Edits to a minibinder against a Thalassomonas STAS domain-containing protein

The target is a STAS domain-containing protein from Thalassomonas.

Target sequence: MAANFEYQVKIVRDCLYAVFKGKAGIADIKRSYQSLFDMADRHKITRVFKDCRELELACSSFELLQLMKQLRQDFKRFKIARLVSMQGHREMLIQQIAAKKNLALENFYCTKTAELWLASGLAKF

Starting binder sequence: MEAELRAAARRLLDELNRGDADRLGEVASRLPPPFFPSAEDLRDPEAVRRSVEENREFLEDWLA

Folding the sequences together gives this model.
């Protein structure tokens, strides 16, 4: 059986932690962000940790770019750390988009580094 | 790697502007994965054109 997309979410202090696994199409990714943002809003949380090391994206980089555009107002309200295994062309492009749009979204290879970055509080708005 | 990405994006925009969907699809087929995850995604040139068109503003801004 092909791996099904799934994710698990928990709240620890002032951070929403999510672990993503399996193969995800663009609709899966969109629903997951909407769910994460809704949950964070309900708990008045603005810091999100996404563990993407076991996530396999089955969508184009252009579909991801369009999704970030569609959800831009939500992305502006959150600080998002993405833990990845390797930063390939897609991850590099997404991070450059976030930087260009002044979004607090960054890729990390290490949990501790990502958590330290999330704990730093100096986002400009 | 970034230089390769920028060159690929510039070529995609050039072909989009020329309006030749077949050539745009040809250029897209040479991009590094994972711009398009599979050969099946590349078999519909109009879907490829639409994807690039929907992201034109970002690509132009990124390359500026």
């Amino acid at each position: 059986m092909a791996a099904n997309f799934e994710y698990q979410v928990k709240i620890v202090r002032d951070c929403l932690y999510a672990v993503f696994k399996g193969k995800a199409g663009i609709a899966d990714i969109k629903r997951s962000y909407q769910s994460l943002f809704d949950m964070a809003d309900r708990h008045k949380i603005t810091r999100v940790f996404k563990d993407c090391r076991e996530l396999e994206l089955a969508c184009s980089s252009f579909e991801l770019l369009q999704l970030m555009k569609q959800l831009r107002q939500d992305f502006k309200r959150f600080k998002i750390a993405r833990l990845v295994s390797m930063q390939g062309h897609r991850e590099m492009l997404i991070q450059q988009i976030a930087a260009k749009k002044n979004l607090a979204l960054e890729n990390f290879y290490c949990t501790k580094t990502a958590e330290l970055w999330l704990a730093s509080g100096l986002a400009k708005f | 790697m970034e230089a390769e990405l920028r060159a690929a994006a510039r070529r995609l925009l050039d072909e989009l502007n020329r309006g030749d969907a077949d050539r745009l699809g040809e250029v897209a087929s040479r991009l590094p994965p994972p711009f398009f995850p599979s050969a099946e995604d590349l078999r519909d040139p109009e879907a490829v054109r639409r994807s690039v068109e929907e992201n034109r503003e970002f690509l132009e801004d990124w390359l500026a």

All structures here are computer models of the target with its binder, and the binding outcomes are predicted from them, not measured.

The first candidate changes Pro37 to Ala in a binder loop, and predicted binding is essentially unchanged. Neither version settles into a reliable position on the target, so there are no contacts to compare. The starting sequence remains the working design.

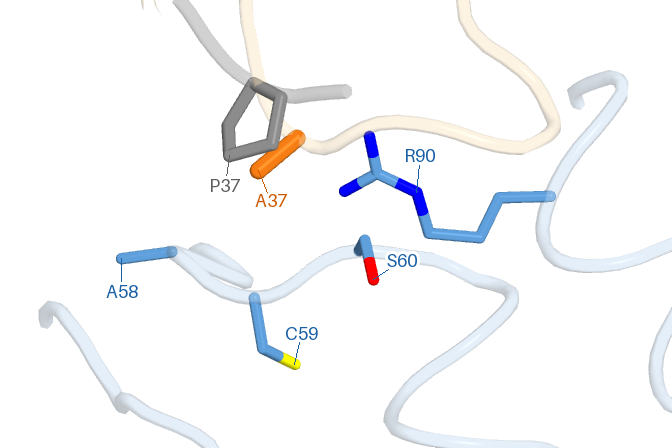
Pro37 to Ala near target Ala58, Cys59, Ser60 and Arg90, with the old side chain gray, the new one orange and target residues blue. The close-ups each come from a single predicted structure, whose polar contacts are dashed; the description keeps to bonds found in a majority of the models.

Changing Leu5 to Glu in the binder's first helix gives a candidate that ranks worse. The edit replaces a hydrophobic side chain with a charged one, but with placement uncertain before and after, no contact can account for the decline. It is not kept.

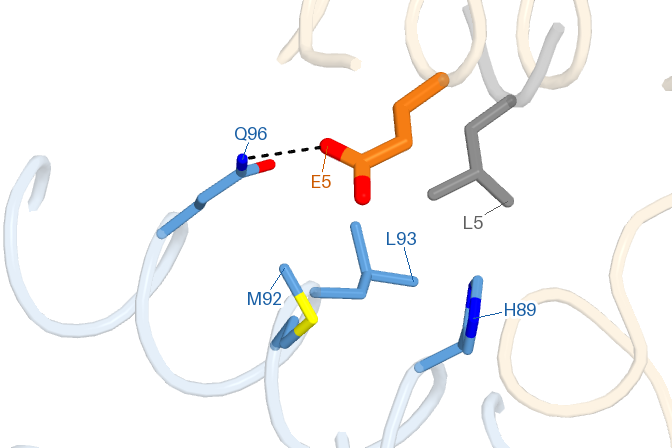
Leu5 to Glu, with target His89, Met92, Leu93 and Gln96.

The next candidate, Glu2 to Tyr at the start of the same helix, comes out behind in the prediction. The binder still has no dependable docking position, which leaves the effect of the aromatic ring unexplained. Glu2 stays.

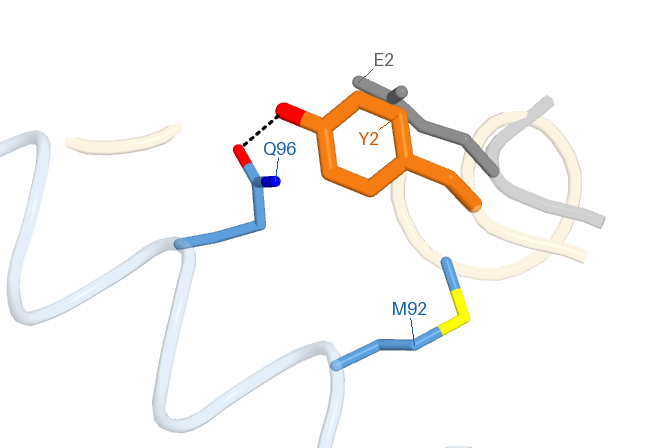
Glu2 to Tyr, with target Met92 and Gln96.

With Phe58 to Asp in the binder's fourth helix, predicted binding is improved. The complex now takes a defined arrangement, in which Asp58 forms salt bridges with target Lys69 and Lys101. A carboxylate complements these positive charges as phenylalanine cannot, and this plausibly helps fix the binder in place. The candidate becomes the working design.

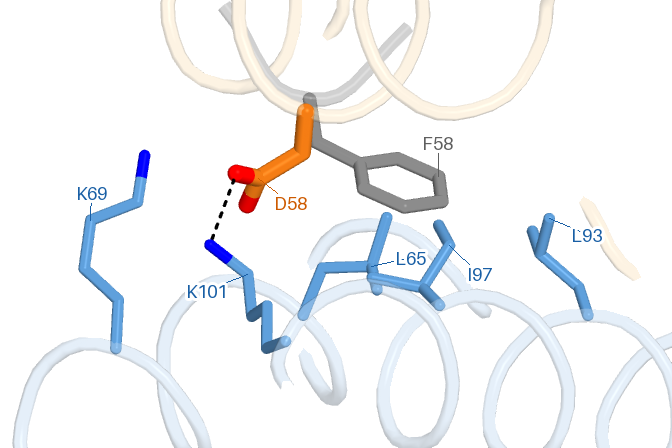
Phe58 to Asp, with target Leu65, Lys69, Leu93, Ile97 and Lys101.

A candidate combining Leu5 to Ile, Leu31 to Arg and Phe36 to Tyr ranks worse. Binder position 5 moves from target His89 and Leu93 to Gln96, while loop position 31 makes no consistent target contact in either form. Tyr36, in the same loop, gives up the phenylalanine's packing against target Phe62, hydrogen bonding instead with Ser61 and His89 and resting against the latter. Binder Leu59 also leaves Phe62. Reduced cover of that hydrophobic ring may outweigh the new polar contacts, though no single edit can be blamed. None is retained.

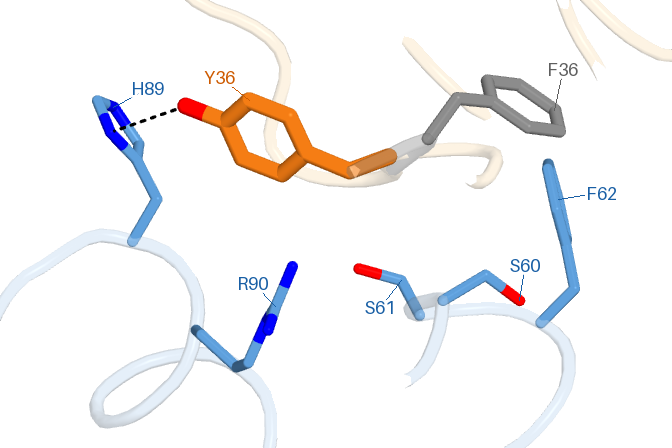
Phe36 to Tyr, with target Ser60, Ser61, Phe62, His89 and Arg90.

Leu5 to Ile on its own is expected to give a weaker binder. Leu5 lies against target His89 and Leu93, whereas the isoleucine version cannot be placed reliably. Isoleucine branches closer to the backbone and may fit less well among the present neighbors. The working design keeps leucine.

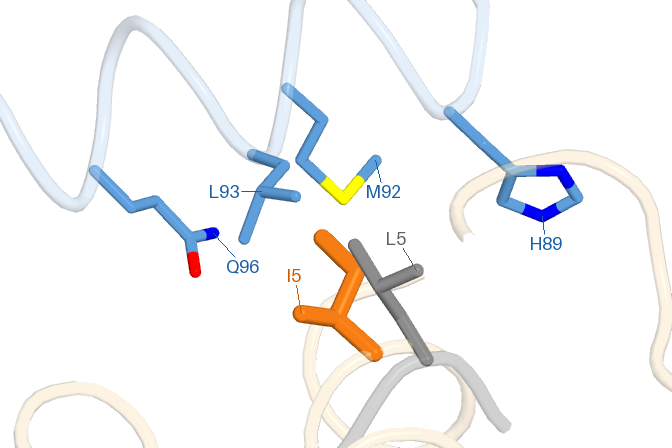
Leu5 to Ile, overlaid on the earlier design's pose, with target His89, Met92, Leu93 and Gln96.

The candidate carrying Phe36 to Ile, Asn55 to Ser and Leu59 to Ile comes out far behind in the prediction. All three original residues touch target Phe62, and Asn55, on the fourth helix, also contacts Leu65 and hydrogen bonds to Gln66. The edited binder has no well-defined position. Reshaping several sides of the Phe62 contact at once is a likely cause, but the individual effects cannot be separated. The set is dropped.

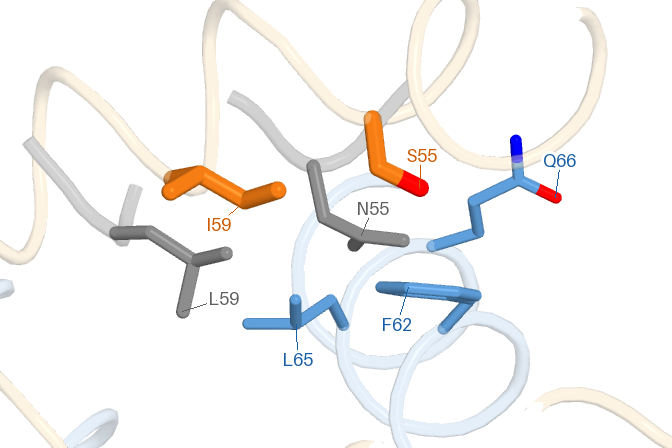
Asn55 to Ser and Leu59 to Ile, with target Phe62, Leu65 and Gln66.

When Leu5 to Ile and Leu31 to Arg are joined by Pro34 to Val, the candidate is expected to be a much stronger binder. Ile5 keeps target His89 and Leu93 and adds Met92, while Arg31 has no persistent target contact. In the loop, Pro34 lay against target His89 and Arg90; Val34 lies against His89 and Leu93, retaining part of the backbone hydrogen bonding to Ser61. Binder Phe35 also gains target Leu93, and Phe36 gains Ser60.

Removing the rigid proline may let the loop settle more closely on the hydrophobic surface around Leu93. Val34 is what distinguishes this candidate from the earlier ones containing Ile5, but it is not tested alone, so the gain belongs to the combination. All three edits enter the working design.

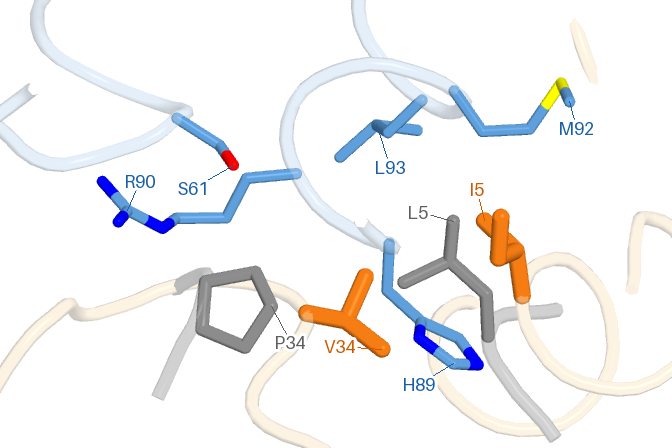
Pro34 to Val and Leu5 to Ile, with target Ser61, His89, Arg90, Met92 and Leu93.

Leu12 to Glu, in the binder's first helix, sharply reduces predicted binding. Leu12 touches target Phe62, but the glutamate makes no lasting target contact. The effects spread, with binder Met1 and Pro32 losing target His89 and Ile5 losing Leu93. A charge at this hydrophobic position may disturb how the helix sits in the binder, and with it the contacts farther along. Leu12 is retained.

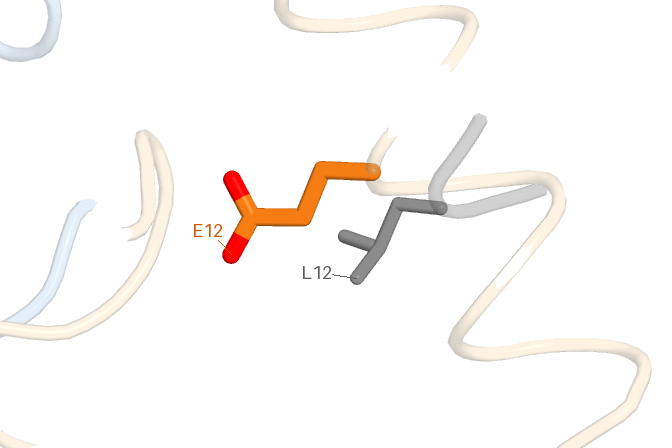
Leu12 to Glu, with the old binder overlaid on the new pose and no target residue close enough to be drawn.

The candidate with Asn55 to Ile ranks far worse. Binder Asn55 fits against target Phe62, Leu65 and Gln66 and hydrogen bonds to Gln66; with isoleucine, the model no longer finds a convincing complex. The site appears to need a compact polar amide despite its hydrophobic neighbors. This also makes the serine in the earlier combination a possible contributor to that result. Asn55 stays.

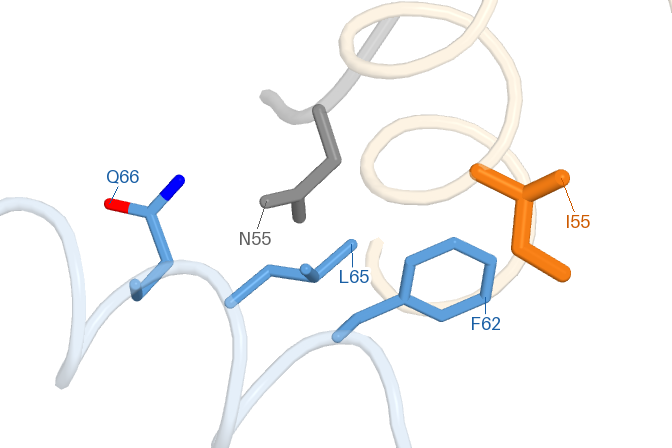
Asn55 to Ile, overlaid on the earlier design's pose, with target Phe62, Leu65 and Gln66.

Together, Glu4 to Leu, Phe35 to Trp and Asp61 to Glu are expected to make a much weaker binder. In the working design, Glu4 hydrogen bonds to target His89, and Asp61 only grazes target Lys100. Phe35 sits against target Phe62 and Leu93, its backbone hydrogen bonded to that of Ser61. The candidate cannot be docked with confidence. Leucine cannot supply the glutamate's hydrogen bond, and tryptophan may crowd the space Phe35 fills, but neither explanation is isolated. All three edits are discarded.

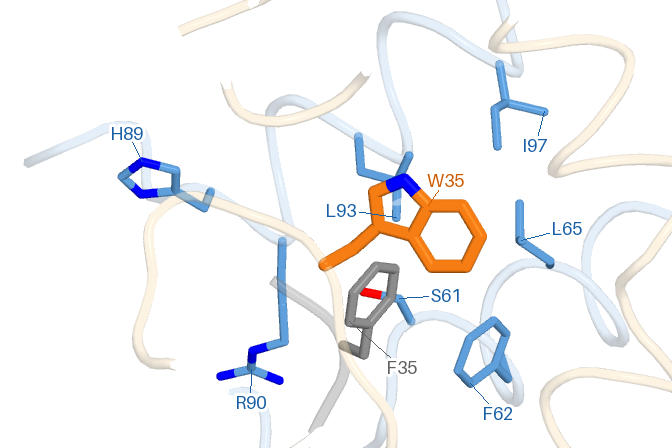
Phe35 to Trp, overlaid on the earlier design's pose, with target Ser61, Phe62, Leu65, His89, Arg90, Leu93 and Ile97.

For Phe36 to Ala, predicted binding is greatly reduced. The phenylalanine covers target Ser60 and Phe62, whereas alanine makes only backbone hydrogen bonds to Ser61. Binder Met1 and Ile5 also shift from target His89 to Gln96. Removing so much bulk probably lets the loop and first helix rearrange, and the new hydrogen bonds do not appear to compensate. The edit is not adopted.

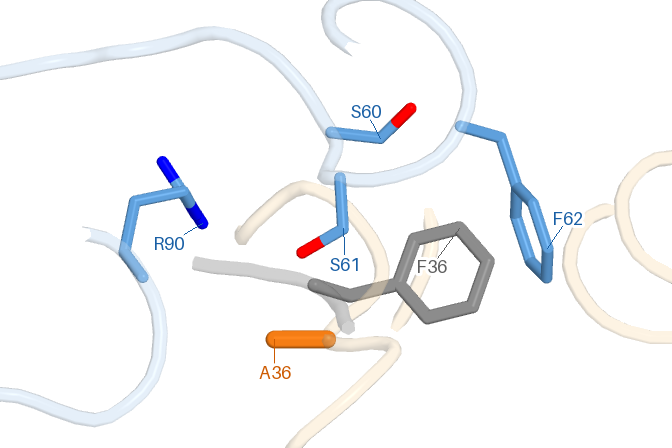
Phe36 to Ala, with target Ser60, Ser61, Phe62 and Arg90.

Val52 to Leu, on the binder's fourth helix, comes out well behind in the prediction. Both side chains touch target Phe62, so the difference seems to lie around them. Binder Glu54 and Asn55 lose their hydrogen bonds to target Gln66, and Leu12 loses Phe62, although Glu54 gains a bond to target Lys69 and Glu2 one to Gln96. The longer side chain may push the helix out of its preferred position. Val52 remains.

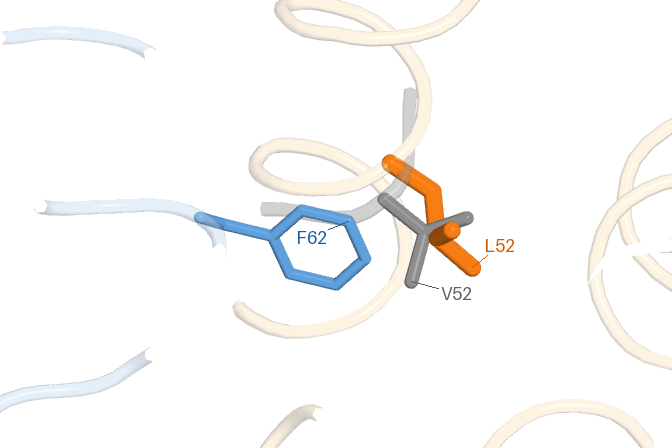
Val52 to Leu, with target Phe62.

Phe36 to Ile, made alone, ranks about level with the working design. Isoleucine gives up target Ser60 and Phe62 and just brushes Arg90. Meanwhile, binder Pro37 gains Arg90, and Glu54 and Asn55 gain hydrogen bonds to target Lys69 and the Phe62 backbone, respectively. Set beside the alanine result, this suggests that hydrophobic bulk at position 36 matters more than the ring's particular contacts. The working design keeps Phe36.

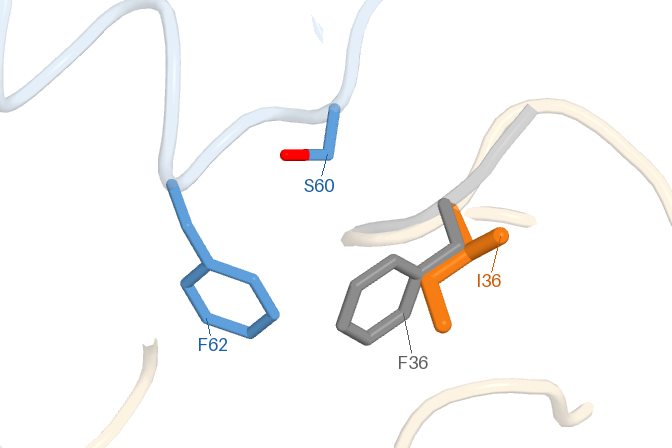
Phe36 to Ile, with target Ser60 and Phe62.

The candidate with Pro33 to Glu in the binder loop comes out ahead in the prediction. Both residues make only glancing contact with target His89 and Arg90. Elsewhere, binder Phe35 gains packing on target Ser61, and Asn55 gains a hydrogen bond to the Phe62 backbone. Binder Leu12 loses Phe62, Pro32 loses His89, and Val34 loses its hydrogen bond to Ser61. These contacts do not clearly explain the gain; a more flexible loop or a negative charge near Arg90 could contribute, though no salt bridge appears. Glu33 joins the working design.

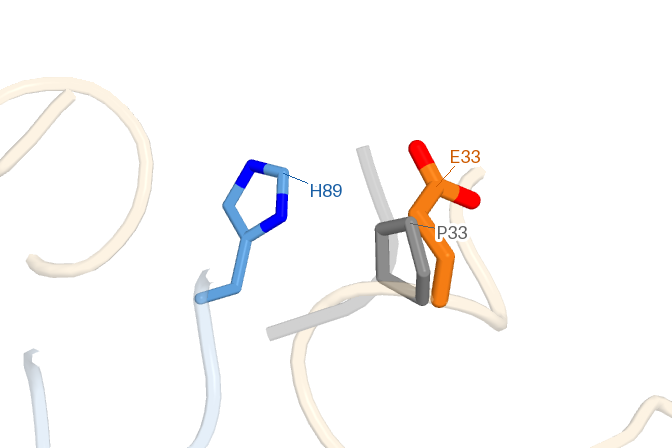
Pro33 to Glu, with target His89.

Pro37 to Asp ranks worse. Binder Pro37 rests on a target loop at Ala58, Cys59 and Ser60. Aspartate keeps the first two, loses Ser60 and forms a salt bridge with target Arg90. The charge pair may not repay the loss of proline's shape and rigidity, which would have had little chance to count when alanine was tried in the still undocked binder. Pro37 is kept.

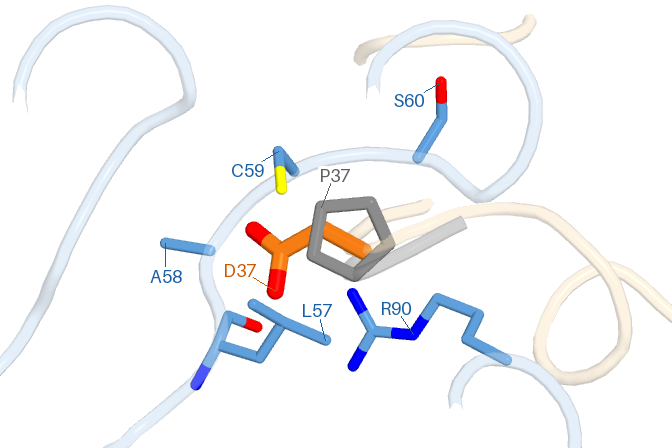
Pro37 to Asp, with target Leu57, Ala58, Cys59, Ser60 and Arg90.

The best design overall carries Leu5 to Ile, Leu31 to Arg, Pro33 to Glu, Pro34 to Val and Phe58 to Asp. It ranks far better than the start, and its interface is modeled with confidence.

Final binder sequence: MEAEIRAAARRLLDELNRGDADRLGEVASRRPEVFFPSAEDLRDPEAVRRSVEENREDLEDWLA

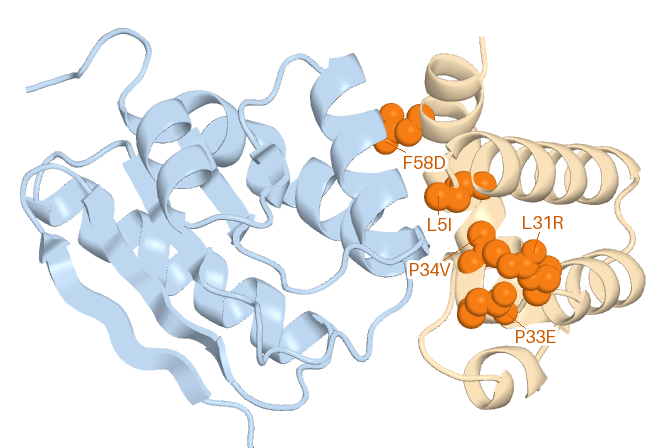
The whole final complex, with the target pale blue, the binder pale orange and side chains that differ from the start shown as orange spheres.

Against this target, the predictions favor closely fitted hydrophobic cover of Phe62 and of the patch formed by His89, Met92 and Leu93. Binder Phe35 spans target Phe62 and Leu93 while pairing its backbone with Ser61, and Phe36, Ser51, Val52 and Asn55 also surround Phe62. Binder Met1, Ile5 and Val34 cover the His89 patch, with Ile5 and Val34 supported only in combination with each other and Arg31. Binder Trp62, never varied, lies on target Leu93, Gln96 and Ile97. Position 36 appears to need a sizeable hydrophobic residue, phenylalanine or isoleucine, and position 52 the compact valine. The loop is favored with glutamate at 33 and proline at 37.

The preferred polar anchors are an amide at binder position 55, hydrogen bonding to target Gln66 and the Phe62 backbone, and an acid at 58, which pairs with target Lys101 in the final model. The predictions argue against a negative charge at binder positions 5, 12 or 37, tyrosine at 2, alanine at 36, leucine at 52 and isoleucine at 55. They favor new salt bridges and hydrogen bonds mainly where the surrounding packing is preserved.